# Recognition of a helical surface of YgiN by a nanobody

A surface that mixes nonpolar and charged side chains poses a double problem: a binder must cover the former without stranding the latter away from water or a polar partner. Such was the largely helical site on the target here, the quinol monooxygenase YgiN from Actinomycetes.

Target sequence: MTYGRLGRFTAQPGGRDELVAVLRRAAEAMHRDPGCLHYVVGTSQEPDAVWVWEAWTDKAAHDASLEPPEVRETIAAAMPLIAGMSDVAELDVVGGKGLPEEHA

Starting nanobody: EVQLAESGGGLVEPGGSLRLSCAASGRTSSIAIMGWGRQAPGKQRELVATITDRDTAYYVDSVKGRFTISRDNAKNTVYLQMNSLKPEDTAVYYCNANLRPDLSLDDSSWGQGTQVTVSS

Predicted complex (target, then binder):
Amino acid sequence: MTYGRLGRFTAQPGGRDELVAVLRRAAEAMHRDPGCLHYVVGTSQEPDAVWVWEAWTDKAAHDASLEPPEVRETIAAAMPLIAGMSDVAELDVVGGKGLPEEHA
Amino acid sequence: EVQLAESGGGLVEPGGSLRLSCAASGRTSSIAIMGWGRQAPGKQRELVATITDRDTAYYVDSVKGRFTISRDNAKNTVYLQMNSLKPEDTAVYYCNANLRPDLSLDDSSWGQGTQVTVSS
């Protein structure tokens, strides 16, 4: 089943642009990961918030994507830029436009 | 479970140095990222330094050049060498271990904290 993640990360004061840059580098790397269906970075009217929408072929594909050392370094670089707790929802994707077709 | 034990805090004059240590025990076999956070009075806790299992370190700008994070993977221990300390560095310092580094921080473990006070 297609696995989704929706995250909202509050950047430290003055750090949002740097956090966006780190996460956009992560998104660029996902072009090479066939298990990644979507990796979208956005901002909103909420100051300091950065949003990430992800879709993966399954949860195992997502978990495997975290193993490469360069991904761990990207995460370690991003962590000090985030204030407090992040809000991340894990989703069982039930359908939508722009996704591979599924058979039940 | 991972248990984290910090030590090395104390009272120091401005310009002084302290070295913090944090030993991890329990389910430690795949701690990928370790770090140090701090919480000053009236503020939220924030990470100031992280280090990967390949010894790559990252810092917030406010401590860069003054603080050095290092780890000894054989002992599951992380260190923070703090030099040129300033009154604004006064905080409770917390050790952090992340077993699943996906930015959620909900999978992070935090220690009990050690007080660092920088004062004349």

Every structure and binding outcome below was computed, and none was measured.

At the start, binder I33, L47 and T50 together covered target I75, A76, M79 and P80. In the binder's CDR2 loop, D53 formed a salt bridge with target R72, while T56 and Y58 hydrogen-bonded to target E73. In CDR3, D102 paired with target R5, and L103 lay against target F9, I75 and A78. Each step edited the incumbent, the best binder so far, and edits were discarded unless they improved on it. Numbering is sequential along each chain, not by an antibody scheme.

Step 1. When I33F/N98V/P101I was introduced, the predicted verdict for binding was severe impairment. Binder I33 and P101 had both rested on target I75, and binder N98 had grazed target M79. The variant could not be placed reliably. Larger side chains may have crowded the helix, but no single edit could be blamed.

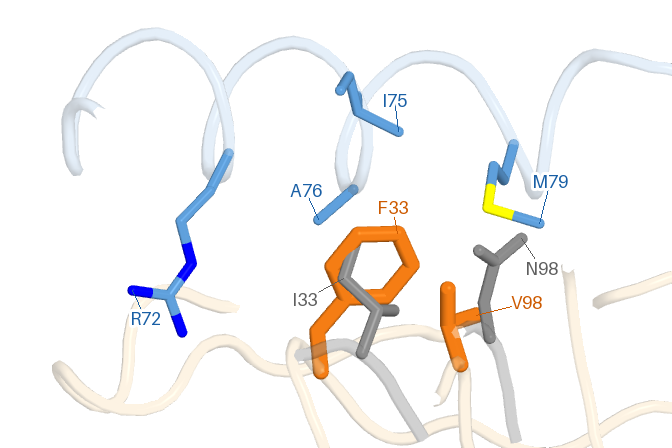
Binder edits I33F/N98V beside target R72, I75, A76 and M79, with old side chains gray, new ones orange and target residues blue. Dashes in these pictures mark polar contacts in a single prediction; only those that persist from model to model count as bonds in the text.

Step 2. In this model, A32P/L103F appeared to leave the binder better at binding the target. Binder P32 touched target R72, as alanine had. Binder F103 kept leucine's partners and also reached target L23, A26 and T74, while binder L105 gained target I82. The ring plausibly filled a nonpolar recess more completely, although its effect was not separated from the proline's. This design became the incumbent.

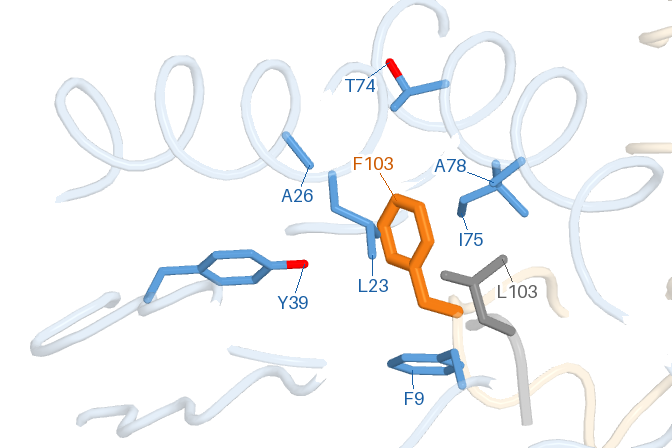
Binder edit L103F among target F9, L23, A26, T74, I75 and A78.

Step 3. After T52N/P101M, the binder showed a large loss in predicted affinity relative to the incumbent. Binder T52 had lain against target E73, and binder P101 against target I75. No dependable complex emerged, perhaps because removing proline loosened CDR3.

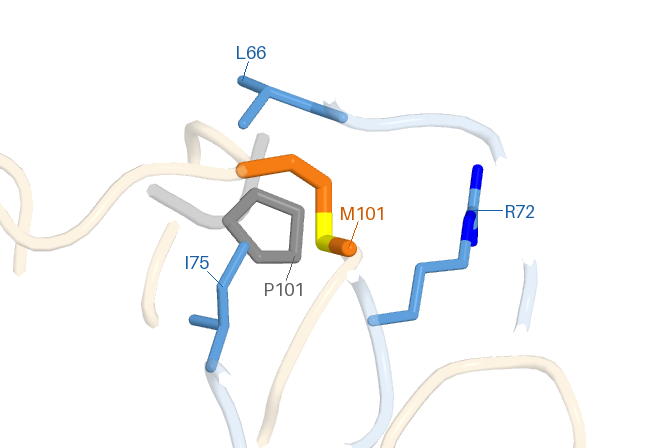
Binder edit P101M near target L66, R72 and I75.

Step 4. With T52V/D102A, the computed verdict was much weaker binding. Valine removed a hydroxyl beside target E73, and alanine cut back the aspartate that had paired with target R5 and touched target L66. The variant's position was uncertain, leaving open which loss mattered.

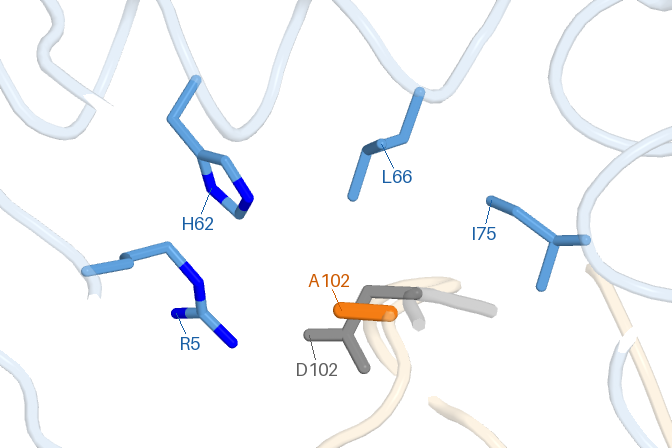
Binder edit D102A near target R5, H62, L66 and I75.

Step 5. In the model, N96D/S104P appeared to make the binder far worse at binding. Binder N96 had only brushed target M79, and binder S104 had rested on target V88. No reliable arrangement was found. A charge near methionine or a proline constraint on the loop could each have been costly.

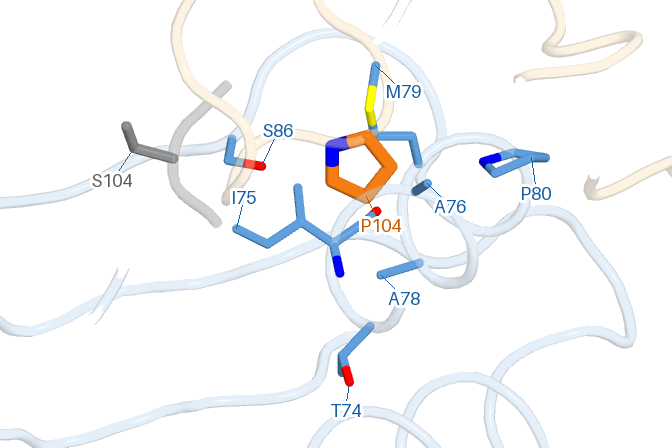
Binder edit S104P, overlaid on the earlier design's pose, with target I75, M79 and S86.

Step 6. After D53Y/F103W/L105Y, predicted affinity fell far below the incumbent's. The edits removed the charge paired with target R72 and enlarged the side chains facing the target's F9 recess and its M79 and I82. Overfilling was plausible, but there was no trustworthy structure to confirm it.

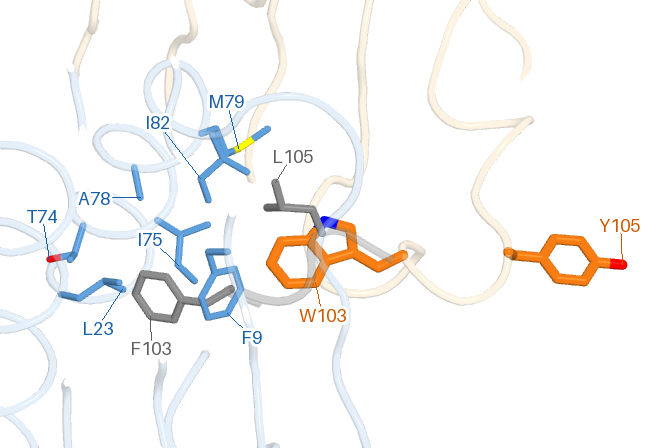
Binder edits F103W/L105Y, overlaid on the earlier pose, with target F9, L23, M79 and I82.

Step 7. When P32S/S104N was introduced, the modelled verdict for binding was impairment. Contact with target R72 became marginal at binder S32, and binder N104 only skimmed target S86 and V88, whereas serine had sat against the valine. Binder D102 also left target L66, suggesting a general slackening of the fit.

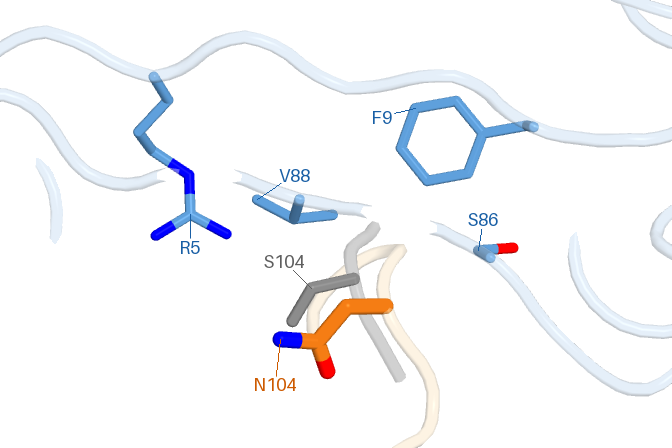
Binder edit S104N near target R5, F9, S86 and V88.

Step 8. In this model, I33D/Y58T/S104R appeared to leave the binder much less able to bind, and it could not be positioned with confidence. Aspartate put a charge where isoleucine had covered target I75, A76 and M79, a likely desolvation cost. The binder also lost its ring over target E73, A76 and A77 and gained bulk at the position facing target V88.

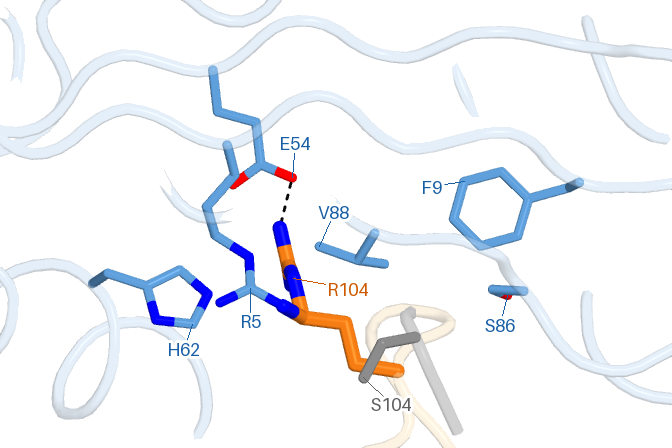
Binder edit S104R near target R5, E54, S86 and V88.

Step 9. After T52R/P101G/S104T, the binder showed a steep loss in computed affinity. The replaced residues had met target E73, I75 and V88, respectively, and new contacts could not be assigned. Arginine may have been too long for its place, or glycine too flexible for the loop.

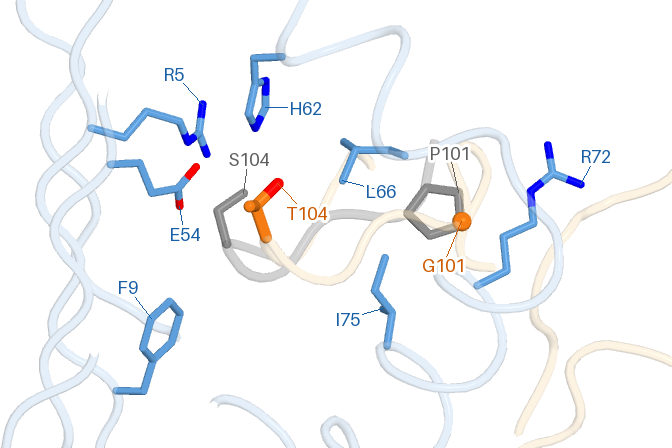
Binder edits P101G/S104T, overlaid on the earlier pose, with target R5, L66, R72 and I75.

Step 10. With I33R/Y58H/S104L, the predicted verdict was severely impaired binding, with no settled geometry. The positions were those of step 8. Charges of both signs at binder position 33 had now accompanied large losses, consistent with its nonpolar partners, though the other edits might also have been responsible.

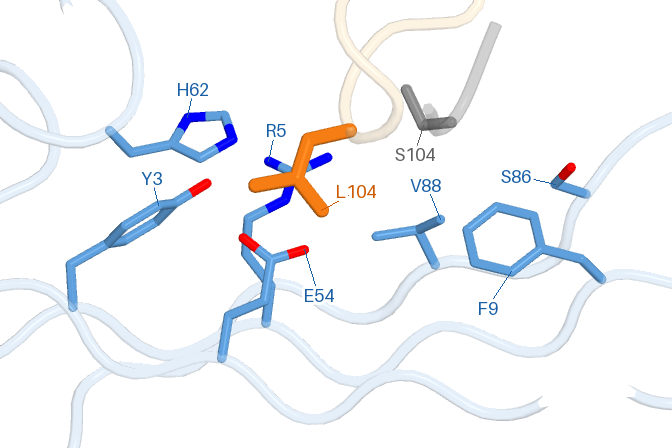
Binder edit S104L, overlaid on the earlier pose, with target R5, F9, S86 and V88.

Step 11. As modelled, D53W/T56R/Y58F appeared to leave the binder far poorer at binding. The old side chains had supplied the salt bridge to target R72 and hydrogen bonds to target E73. No credible complex remained, plausibly because this polar network was dismantled all at once.

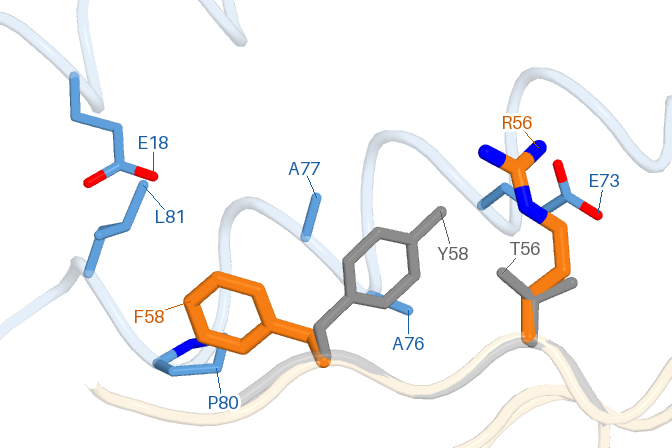
Binder edits T56R/Y58F, overlaid on the earlier pose, with target E73, A76, A77 and P80.

Step 12. After T56N/N96D/P101M, expected affinity dropped sharply, and the binder's placement was unresolved. The edits altered a hydrogen-bond partner of target E73 and neighbors of target M79 and I75. N96D and P101M had each featured in an earlier large loss, but neither was tested alone.

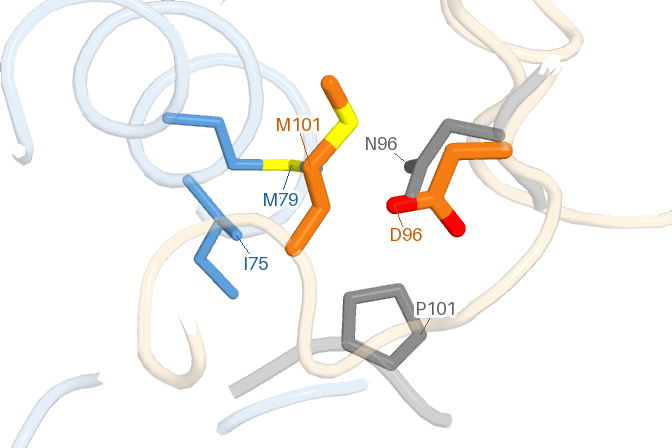
Binder edits N96D/P101M, overlaid on the earlier pose, with target I75 and M79.

Step 13. When R54K/S104N/S108Q was introduced, the predicted verdict for binding was improvement. The edited residues explained little: binder K54 gave up target P69 and grazed target E73, binder N104 kept target V88, and binder Q108 brushed target M79. Elsewhere, binder T52 gained a hydrogen bond to target E73, and binder Y58 moved its bond from that residue's backbone to its side chain. Binder I33 gained target R72, while binder F103 lost target A78. Better pairing of the glutamate may have accounted for the gain. This design became the incumbent, and its inclusion of S104N cast suspicion on P32S in step 7.

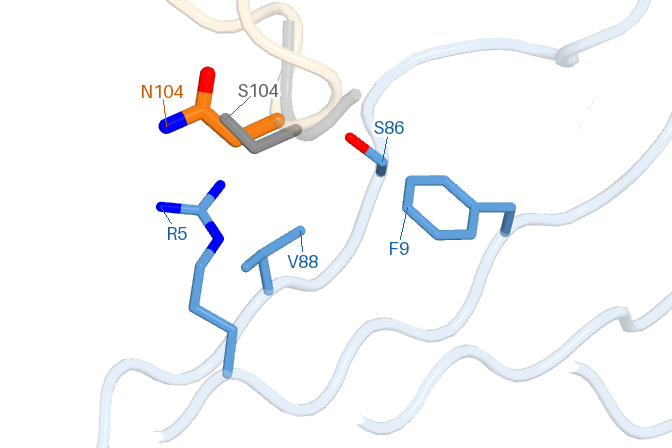
Binder edit S104N with target R5, F9, S86 and V88.

Step 14. In this model, L105T/D107G appeared to leave the binder about as good at binding as the incumbent, which was retained. Binder T105 lost leucine's contacts with target M79 and I82, binder I33 lost target R72, and binder position 107 made no lasting contact either way. These contacts therefore seemed dispensable.

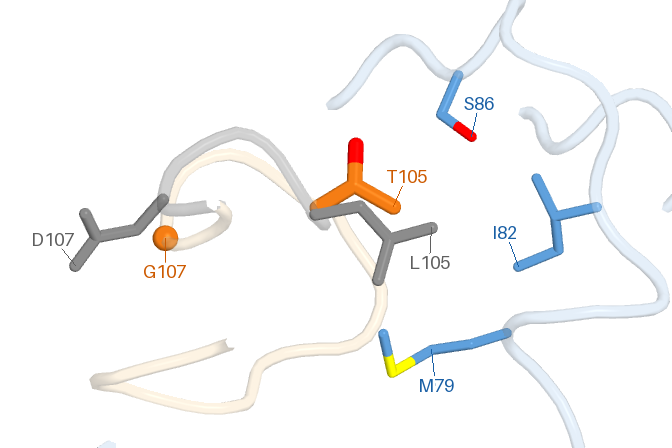
Binder edits L105T/D107G near target M79, I82 and S86.

Step 15. After N98E/D102G, the binder showed a large loss in modelled affinity. Binder E98 scarcely reached target M79, on which asparagine had rested. Binder G102 gave up target R5 and L66 for a faint touch on target I75. Binder L47 also lost target P80, although binder F103 regained target A78. Charge beside methionine and a more mobile loop were both possible causes.

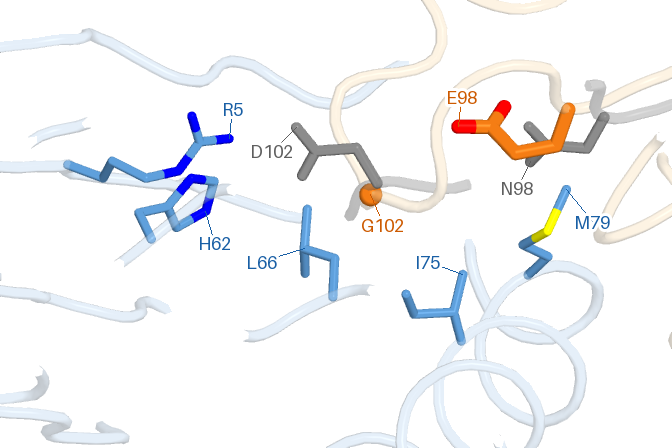
Binder edits N98E/D102G near target R5, L66, I75 and M79.

Step 16. With S30R/D55G/D102S, the computed verdict for binding was essentially no change, and the incumbent stayed. Binder positions 30 and 55 made no steady contact, and S102 lost target R5 and L66. Binder P101 picked up target L66, however, and binder R100 paired with target D63, albeit near the like-charged target K59. Binder L47 and V60 left target P80, and binder Y58 lost its packing against target E73. The salt bridge to target R5 thus seemed replaceable, perhaps through compensation by neighbors.

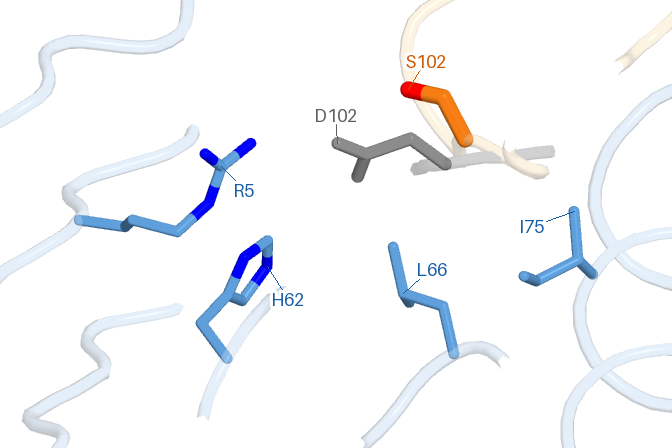
Binder edit D102S near target R5, H62, L66 and I75.

Step 17. In the model, K54P/D102P appeared to make the binder far worse at binding, with no convincing bound arrangement. Binder K54 had hardly touched target E73, and the contacts of binder D102 with target R5 and L66 had been expendable in step 16. Backbone distortion by proline was therefore a reasonable suspect.

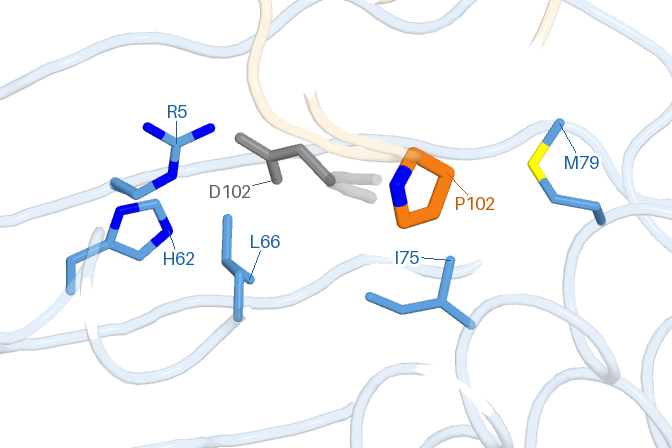
Binder edit D102P near target R5, L66, I75 and M79.

Step 18. After T50I/Y58H, the binder showed a loss in predicted affinity relative to the incumbent. Binder I50 still touched target A76 but lost the hydrogen bond to its backbone, along with target M79 and P80. Binder H58 kept target A76 and A77 and reached target P80, but no longer bonded to target E73. Binder I33 and T56 also lost packing, while F103 regained target A78. The two hydroxyls had probably helped to align the binder on the helix.

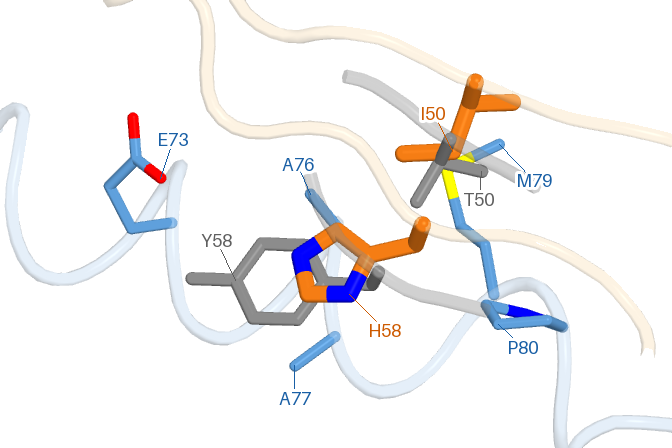
Binder edits T50I/Y58H beside target E73, A76, A77, M79 and P80.

The best design overall was that of step 13, carrying A32P/R54K/L103F/S104N/S108Q. It was predicted to bind far better than the starting nanobody, with an interface modelled at moderate confidence.

Final nanobody: EVQLAESGGGLVEPGGSLRLSCAASGRTSSIPIMGWGRQAPGKQRELVATITDKDTAYYVDSVKGRFTISRDNAKNTVYLQMNSLKPEDTAVYYCNANLRPDFNLDDQSWGQGTQVTVSS

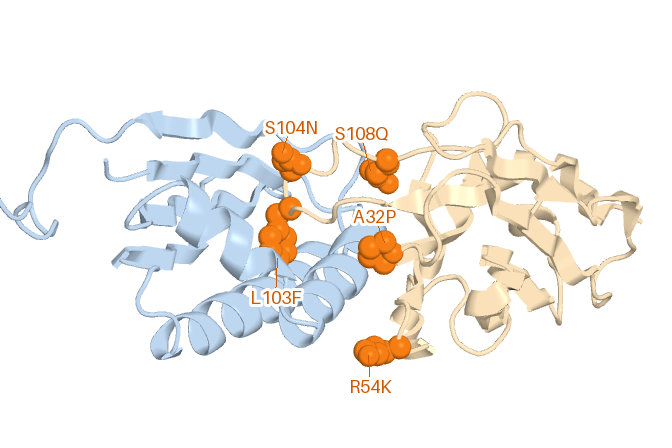
The whole final complex, with the target pale blue, the binder pale orange and side chains that differ from the start as orange spheres.

The predictions favored a nonpolar core with a polar border. In the core, binder I33, L47 and P101 covered the target helix between I75 and P80, and binder F103 reached target F9 and L23. At the border, binder D53 paired with target R72, against which binder P32 also lay. The hydroxyls of binder T52, T56 and Y58 surrounded target E73, and binder T50 bonded to the backbone of target A76. Binder positions 105 and 107 tolerated smaller residues, and 102 accepted serine in one setting.

Because edits always came in groups, the cautions remained inferences. The predictions disfavored designs that put charge at binder positions 33, 96 or 98, replaced P101, added proline at 102 or 104, enlarged F103 and L105 together, or stripped CDR2 of its partners for target R72, E73 and A76.